Substitutions in a nanobody against a GRAM domain-containing protein

The target was a GRAM domain-containing protein from Actinomycetes, possibly a single domain of it.

Target sequence: MNNGDHVVLRAMANLWRGAESVGGRLTLTDQHLSFRAHALNLQTAPLDIPVGQIVGTRKYRNMGFVPNGLAVLTRDGVEYRFVVRKRDRWIERLAELTS

Starting nanobody, numbered sequentially like the target: EVQLVESGGGLVQPGGSLRLSCAASGSSISLNYVAWYRQAPGKGRELVAGISSDGSIYYADSVKGRFTISRDNAKNTLYLQMNSLRPEDTAVYYCAFVEDPDDSFPFEFYWGQGTLVTVSS

Predicted complex (target, then binder):
Amino acid sequence: MNNGDHVVLRAMANLWRGAESVGGRLTLTDQHLSFRAHALNLQTAPLDIPVGQIVGTRKYRNMGFVPNGLAVLTRDGVEYRFVVRKRDRWIERLAELTS
Amino acid sequence: EVQLVESGGGLVQPGGSLRLSCAASGSSISLNYVAWYRQAPGKGRELVAGISSDGSIYYADSVKGRFTISRDNAKNTLYLQMNSLRPEDTAVYYCAFVEDPDDSFPFEFYWGQGTLVTVSS
Repeated sequence: MNNGDHVVLRAMANLWRGAESVGGRLTLTDQHLSFRAHALNLQTAPLDIPVGQIVGTRKYRNMGFVPNGLAVLTRDGVEYRFVVRKRDRWIERLAELTS
Repeated sequence: EVQLVESGGGLVQPGGSLRLSCAASGSSISLNYVAWYRQAPGKGRELVAGISSDGSIYYADSVKGRFTISRDNAKNTLYLQMNSLRPEDTAVYYCAFVEDPDDSFPFEFYWGQGTLVTVSS
């Protein structure tokens, strides 16, 4: 953990990588949104998104109907699709850090 | 560990009816998200109907009024009653089970092997 990083939220989550849902831990600090997969393999490389690169969030229905999807949109047009508990809390904290 | 076995598919004429069954084992369907998906040749899988963990029911617009999703919690079995069948309903139908993410992580999604429905005159 870097000296400037304070954990705001941390929880278990999934990250969609194509057709694969990868289980791991999602951590929001005052500097980064970070995902670390539980399974160790080359397809589960660490993800670190600087808060300054996040332009918004979007709720989505996971698998078309489950209301637990949280998409994070970045300045370069990439969308990261997460599955999280209590996604409104994540949205609120992300909005505080990005506005 | 979760296993889903679909049955009830077959060949039927347009306007006909079929009832699909999905027997689940390894987890209870009563507290989880359960759904039917279908995949026509050359297309992706699409959601047909689902029951959320709170009992709420969803239908795709293309099947509303013709299909009915239901479950029998005592038999741990999900059903799809398909009426007024059309040739465009031809597909492999898959039962799906999604564990409630409030009760389990990582989030897991399970498919059965599918049952073929062919609607042709």

All structures were computed, so every effect on binding is a prediction rather than a measurement.

The first variant changed the binder's tyrosine 33 to lysine and phenylalanine 109 to proline. Relative to the starting design, the pair was predicted to be detrimental to binding. Tyr33 in CDR1 had rested on the target's Phe65, Val66 and Pro67, and Phe109 in CDR3 on its Met63. The variant could not be placed reliably on the target. Losing aromatic cover over this hydrophobic loop may have been the cause, but the two effects could not be separated.

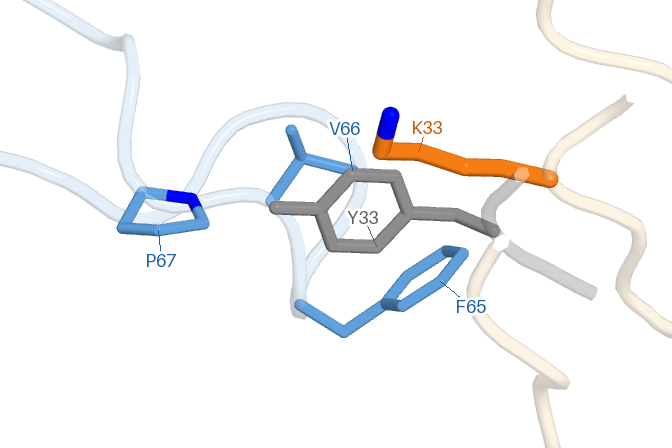
Tyrosine 33 to lysine near target Phe65, Val66 and Pro67, with the old side chain gray, the new one orange and target residues blue. The close-ups each come from a single predicted structure, whose polar contacts are dashed; the text counts only contacts that most of the models share.

Judged against the starting design, tyrosine 33 to proline conferred improved predicted binding. The compact proline kept the target's Phe65 and Val66 but gave up Pro67. Elsewhere, binder Tyr58 reached Phe65, Asp100 formed a salt bridge with target Arg85, and Asp102 made a backbone hydrogen bond to that arginine. Binder Phe105 left the target's Met12 and Ala13, and Phe107 left its Asn62. The benefit may have come from this resettling of the loops. The variant became the running best.

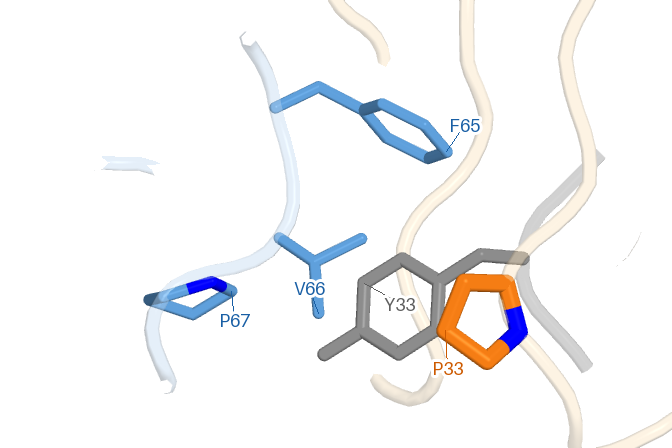
Tyrosine 33 to proline, with target Phe65, Val66 and Pro67.

With alanine 35 to isoleucine and phenylalanine 109 to lysine, the binder was expected to bind much less avidly than the running best. Ala35 in CDR1 had sat against the target's Phe65, while Phe109 now lay among its Asn14, Trp16, Ser21, Asn62 and Met63. No dependable binding position emerged. Crowding at 35 or a charge in a partly hydrophobic site at 109 could each have been responsible.

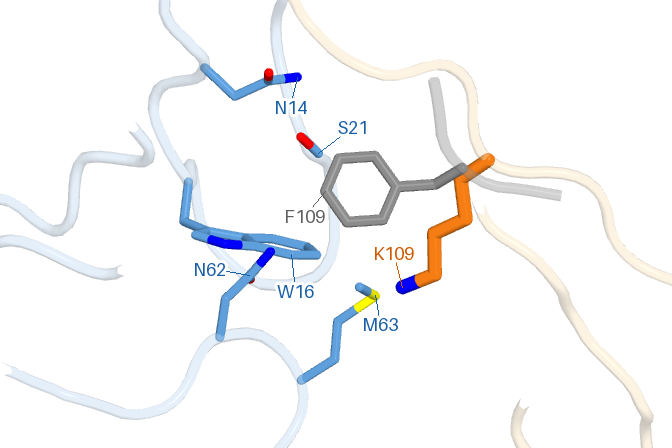
Phenylalanine 109 to lysine, with target Asn14, Trp16, Ser21, Asn62 and Met63.

Next came aspartate 100 to arginine with phenylalanine 109 to tyrosine. Relative to the running best, predicted affinity was lowered. Arg100 in CDR3 hydrogen-bonded to the backbone of target Met12, but it replaced the salt bridge to Arg85 with a nearby like charge. Binder Asp102 and Phe105 also lost their backbone hydrogen bonds to Arg85. Tyr109 gained hydrogen bonds to the target's Ser21 and Asn62, so the charge reversal seemed the likelier culprit.

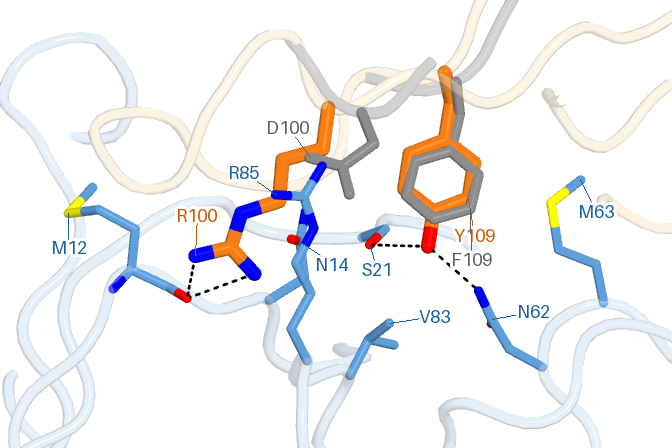
Aspartate 100 to arginine and phenylalanine 109 to tyrosine, with target Met12, Ser21, Asn62, Met63 and Arg85.

Tyrosine 58 to arginine was predicted to be roughly neutral for binding relative to the running best. This CDR2 residue still lay against the target's Arg61 and Phe65, but traded a hydrogen bond to Arg61 for a like-charge encounter, and binder Phe109 lost touch with target Asn62. The contacts did not explain why this cost so little. Tyr58 was retained.

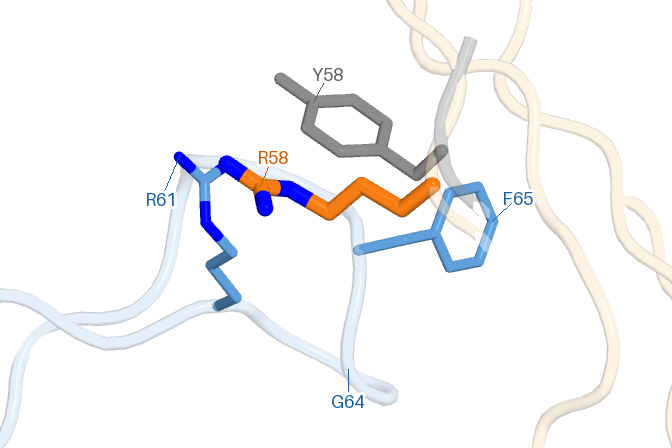
Tyrosine 58 to arginine, with target Arg61, Gly64 and Phe65.

Against the running best, valine 98 to isoleucine conferred improved binding in the model. Both side chains at this CDR3 position touched the target's Met63, and binder Phe109 again lost target Asn62. The extra carbon may have filled the space beside the methionine more snugly, though no new contact showed it. Ile98 was carried forward.

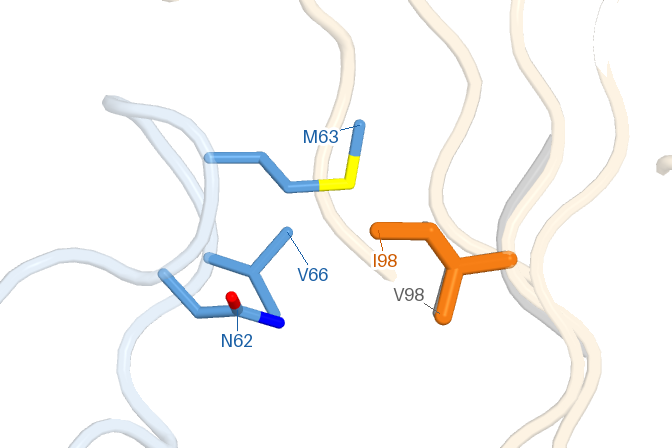
Valine 98 to isoleucine, with target Asn62, Met63 and Val66.

With valine 34 to proline, the binder was expected to bind far less avidly than the running best. Val34 in CDR1 had only grazed the target's Phe65, yet the variant had no trustworthy placement. Proline lacks a backbone NH and restricts the chain, so it may have distorted the strand supporting binder residues 33 and 35.

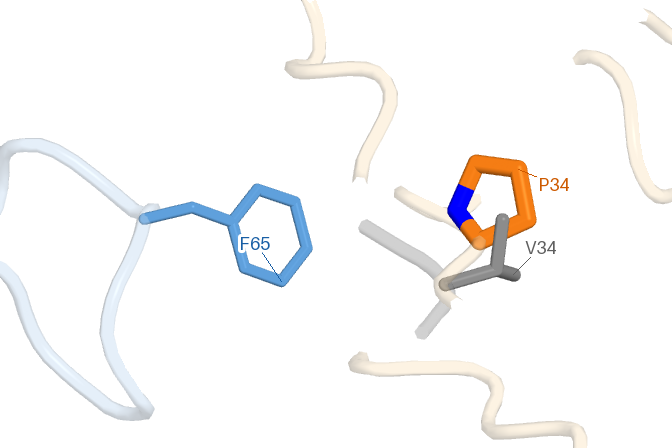
Valine 34 to proline, with target Phe65.

The following variant changed serine 104 to tyrosine. Relative to the running best, computed affinity was lowered. Old and new residues at this CDR3 position both merely brushed the target's Met12. The large ring gained nothing visible, and the contacts left the decline unexplained.

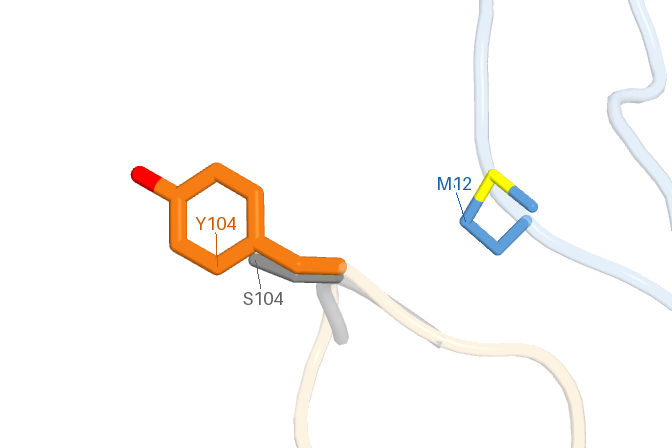
Serine 104 to tyrosine, with target Met12.

Isoleucine 98 to leucine with serine 104 to aspartate was predicted to be about neutral relative to the running best. Leu98 kept the target's Met63 and added Val66, Asp104 stayed at the fringe of target Met12, and binder Phe109 regained target Asn62. The added contacts brought no clear net benefit, and neither substitution was kept.

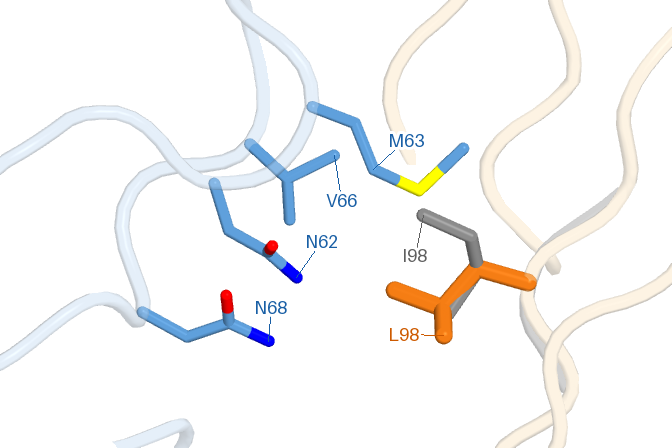
Isoleucine 98 to leucine, with target Asn62, Met63, Val66 and Asn68.

Judged against the running best, alanine 35 to tryptophan with phenylalanine 107 to aspartate conferred greatly diminished predicted binding. Phe107 in CDR3 had made a backbone hydrogen bond to the target's Asn14 and lain against Asn14, Val83, Val84 and Arg85. The variant could not be positioned with confidence. Aspartate would be a poor match for the valines, and tryptophan might not fit where Ala35 met target Phe65, but neither was tested alone.

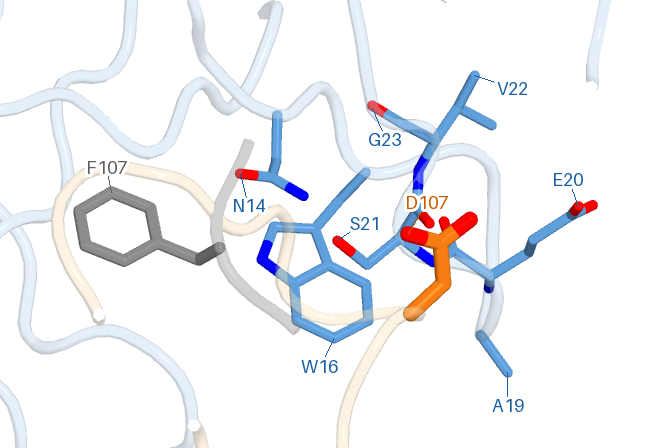
Phenylalanine 107 to aspartate, overlaid on the earlier design's pose, with target Asn14, Trp16 and Ala19 through Gly23.

With phenylalanine 105 to glutamate and phenylalanine 109 to tyrosine, the binder was expected to bind more avidly than the running best. Glu105 in CDR3 preserved the backbone hydrogen bond to target Arg85, and its charge may have suited that basic neighbor. Tyr109 kept its ring against the target's Trp16, Ser21 and Met63 and added hydrogen bonds to Ser21 and Asn62, this time with binder Asp100 intact. Both substitutions were carried forward.

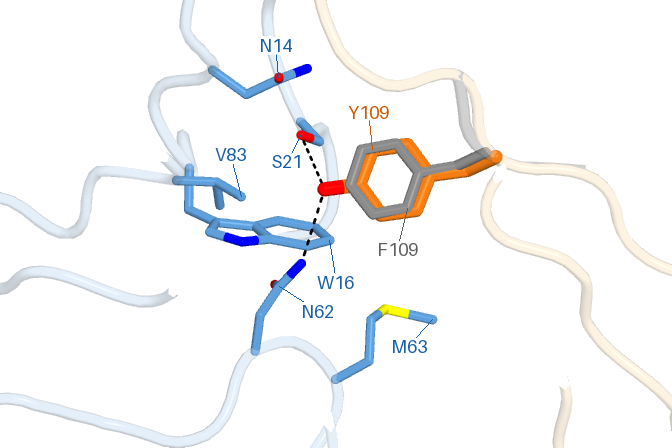
Phenylalanine 109 to tyrosine, with target Trp16, Ser21, Asn62 and Met63.

Proline 33 to leucine came next. Relative to the running best, modeled affinity was lowered. Leucine touched the target's Phe65 and Val66 as proline had, but binder Tyr109 lost its hydrogen bond to target Ser21. A small shift in how the binder sat may have been responsible.

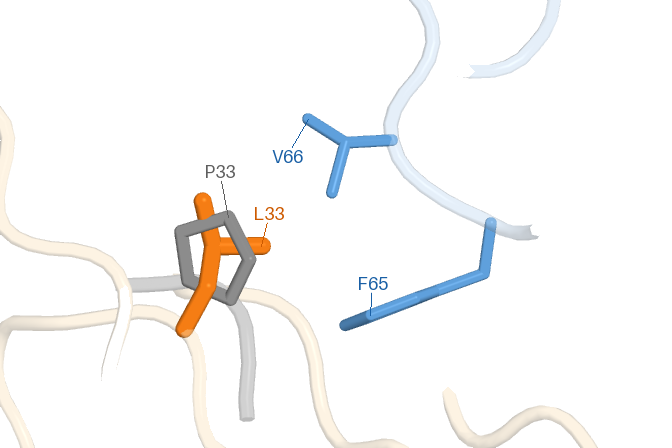
Proline 33 to leucine, with target Phe65 and Val66.

Proline 33 to tyrosine, a return to the starting residue, was predicted to be roughly neutral relative to the running best. Tyrosine also covered the target's Phe65 and Val66. Proline's earlier advantage therefore seemed to depend on the surrounding sequence, which had since changed. Pro33 stayed.

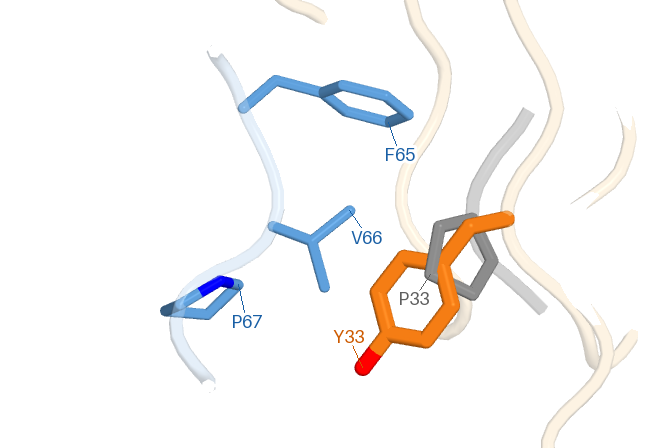
Proline 33 to tyrosine, with target Phe65, Val66 and Pro67.

Against the running best, phenylalanine 107 to methionine conferred sharply diminished predicted binding. Methionine kept the backbone hydrogen bond to target Asn14 and still touched Asn14 and Arg85, but no longer reached Val83 or Val84. This lone substitution suggested that hydrophobicity was not enough, and that the site needed the breadth and rigidity of the ring.

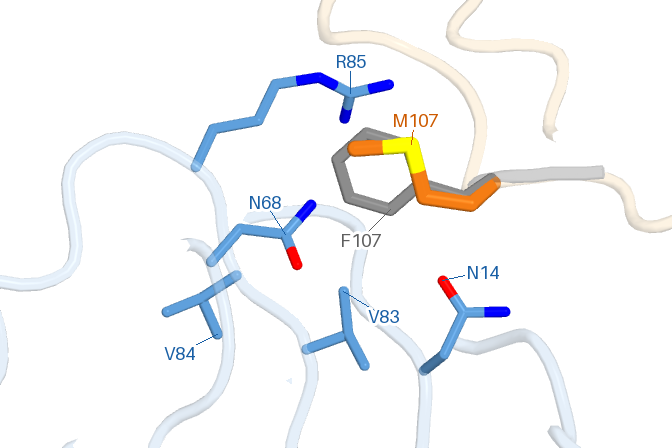
Phenylalanine 107 to methionine, with target Asn14, Val83, Val84 and Arg85.

With tyrosine 109 to phenylalanine, the binder was expected to bind less avidly than the running best. The ring remained among the target's Trp16, Ser21, Asn62 and Met63, but the hydrogen bonds to Ser21 and Asn62 disappeared. This isolated the hydroxyl's contribution and supported blaming Arg100 for the earlier decline in the variant that paired it with Tyr109.

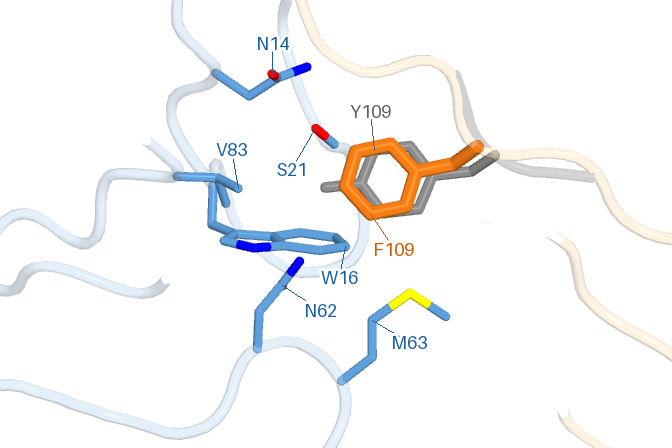
Tyrosine 109 to phenylalanine, with target Trp16, Ser21, Asn62 and Met63.

Another variant combined serine 52 to tyrosine with glutamate 105 to tryptophan. Relative to the running best, predicted affinity was greatly lowered. Ser52 in CDR2 had only skimmed the target's Phe65 and Pro67. Tyr52 pressed on Phe65 and hydrogen-bonded to its backbone and to target Arg61, while binder Tyr58 lost Phe65. Trp105 met target His38 and kept the backbone bond to Arg85. Displacing Tyr58 or removing the negative charge may have outweighed the new contacts, but the cause was unresolved.

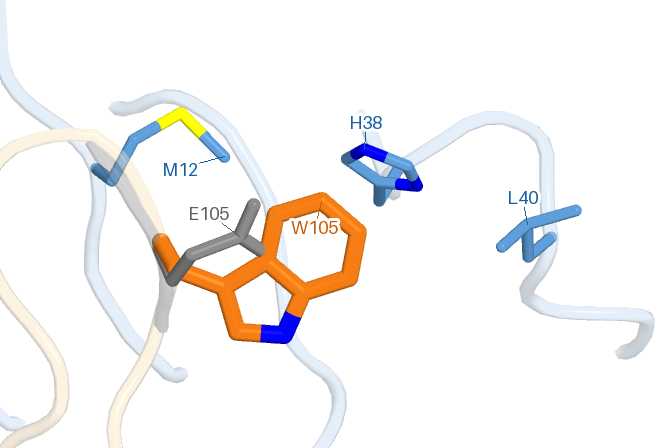
Glutamate 105 to tryptophan, with target Met12, His38 and Leu40.

Serine 52 to threonine with serine 104 to glycine was predicted to be beneficial for binding relative to the running best. Thr52 made firmer contact with the target's Phe65, plausibly through its added methyl group. Gly104 formed a backbone hydrogen bond to target Arg85, perhaps helped by its flexibility, while binder Asp102 lost its backbone bond and Asp103 its salt bridge to that arginine. Neither substitution could be credited alone, and both were kept.

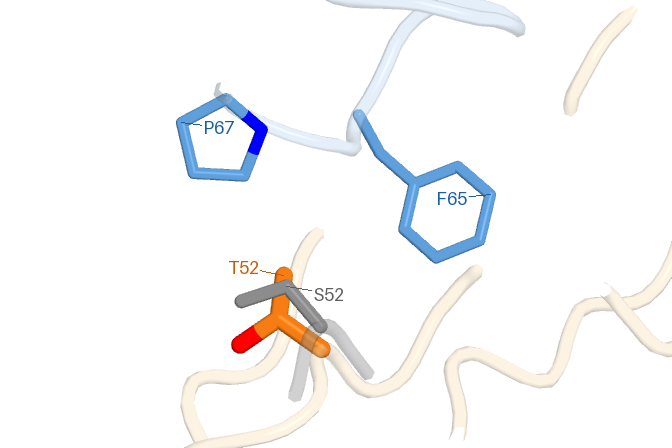
Serine 52 to threonine, with target Phe65 and Pro67.

That variant was the overall best, with a confidently modeled interface and far better predicted binding than the start. It carried Pro33, Thr52, Ile98, Gly104, Glu105 and Tyr109.

Final sequence: EVQLVESGGGLVQPGGSLRLSCAASGSSISLNPVAWYRQAPGKGRELVAGITSDGSIYYADSVKGRFTISRDNAKNTLYLQMNSLRPEDTAVYYCAFIEDPDDGEPFEYYWGQGTLVTVSS

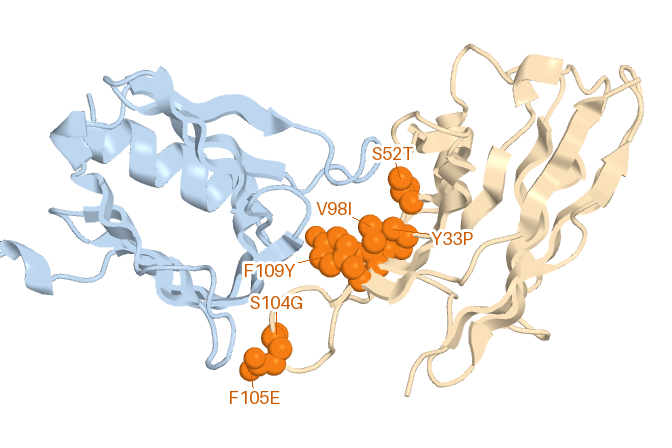
The final complex, with the target pale blue, the binder pale orange and side chains that differ from the start as orange spheres.

The predictions favored a close hydrophobic fit around the target's loop from Met63 to Val66. Binder Pro33, Ala35, Leu47, Thr52, Tyr58 and Ile98 surrounded Phe65, while Ile98, Trp111 and Tyr37 met Met63, the last also hydrogen-bonding to its backbone. Position 33 accepted proline or tyrosine, and 98 preferred isoleucine to valine.

In CDR3, they favored phenylalanine at 107 against the target's Asn14 and Val83, and tyrosine at 109 to cover Trp16 and Met63 while hydrogen-bonding to Ser21 and Asn62. Target Arg85 was best met by an acidic side chain at 100 and the backbone of Gly104 and Glu105. That glutamate also hydrogen-bonded to target His38, beside Pro106, which lay on the target's Met12, Gly23 and Gly24.

The predictions disfavored leucine at binder position 33, proline at 34, tyrosine at 104, and losing the ring at 107 or the hydroxyl at 109. On the weaker evidence of paired substitutions, they also argued against bulk at 35, large aromatics at 52 and 105 together, a nonaromatic residue at 109 and a positive charge facing the target's Arg85.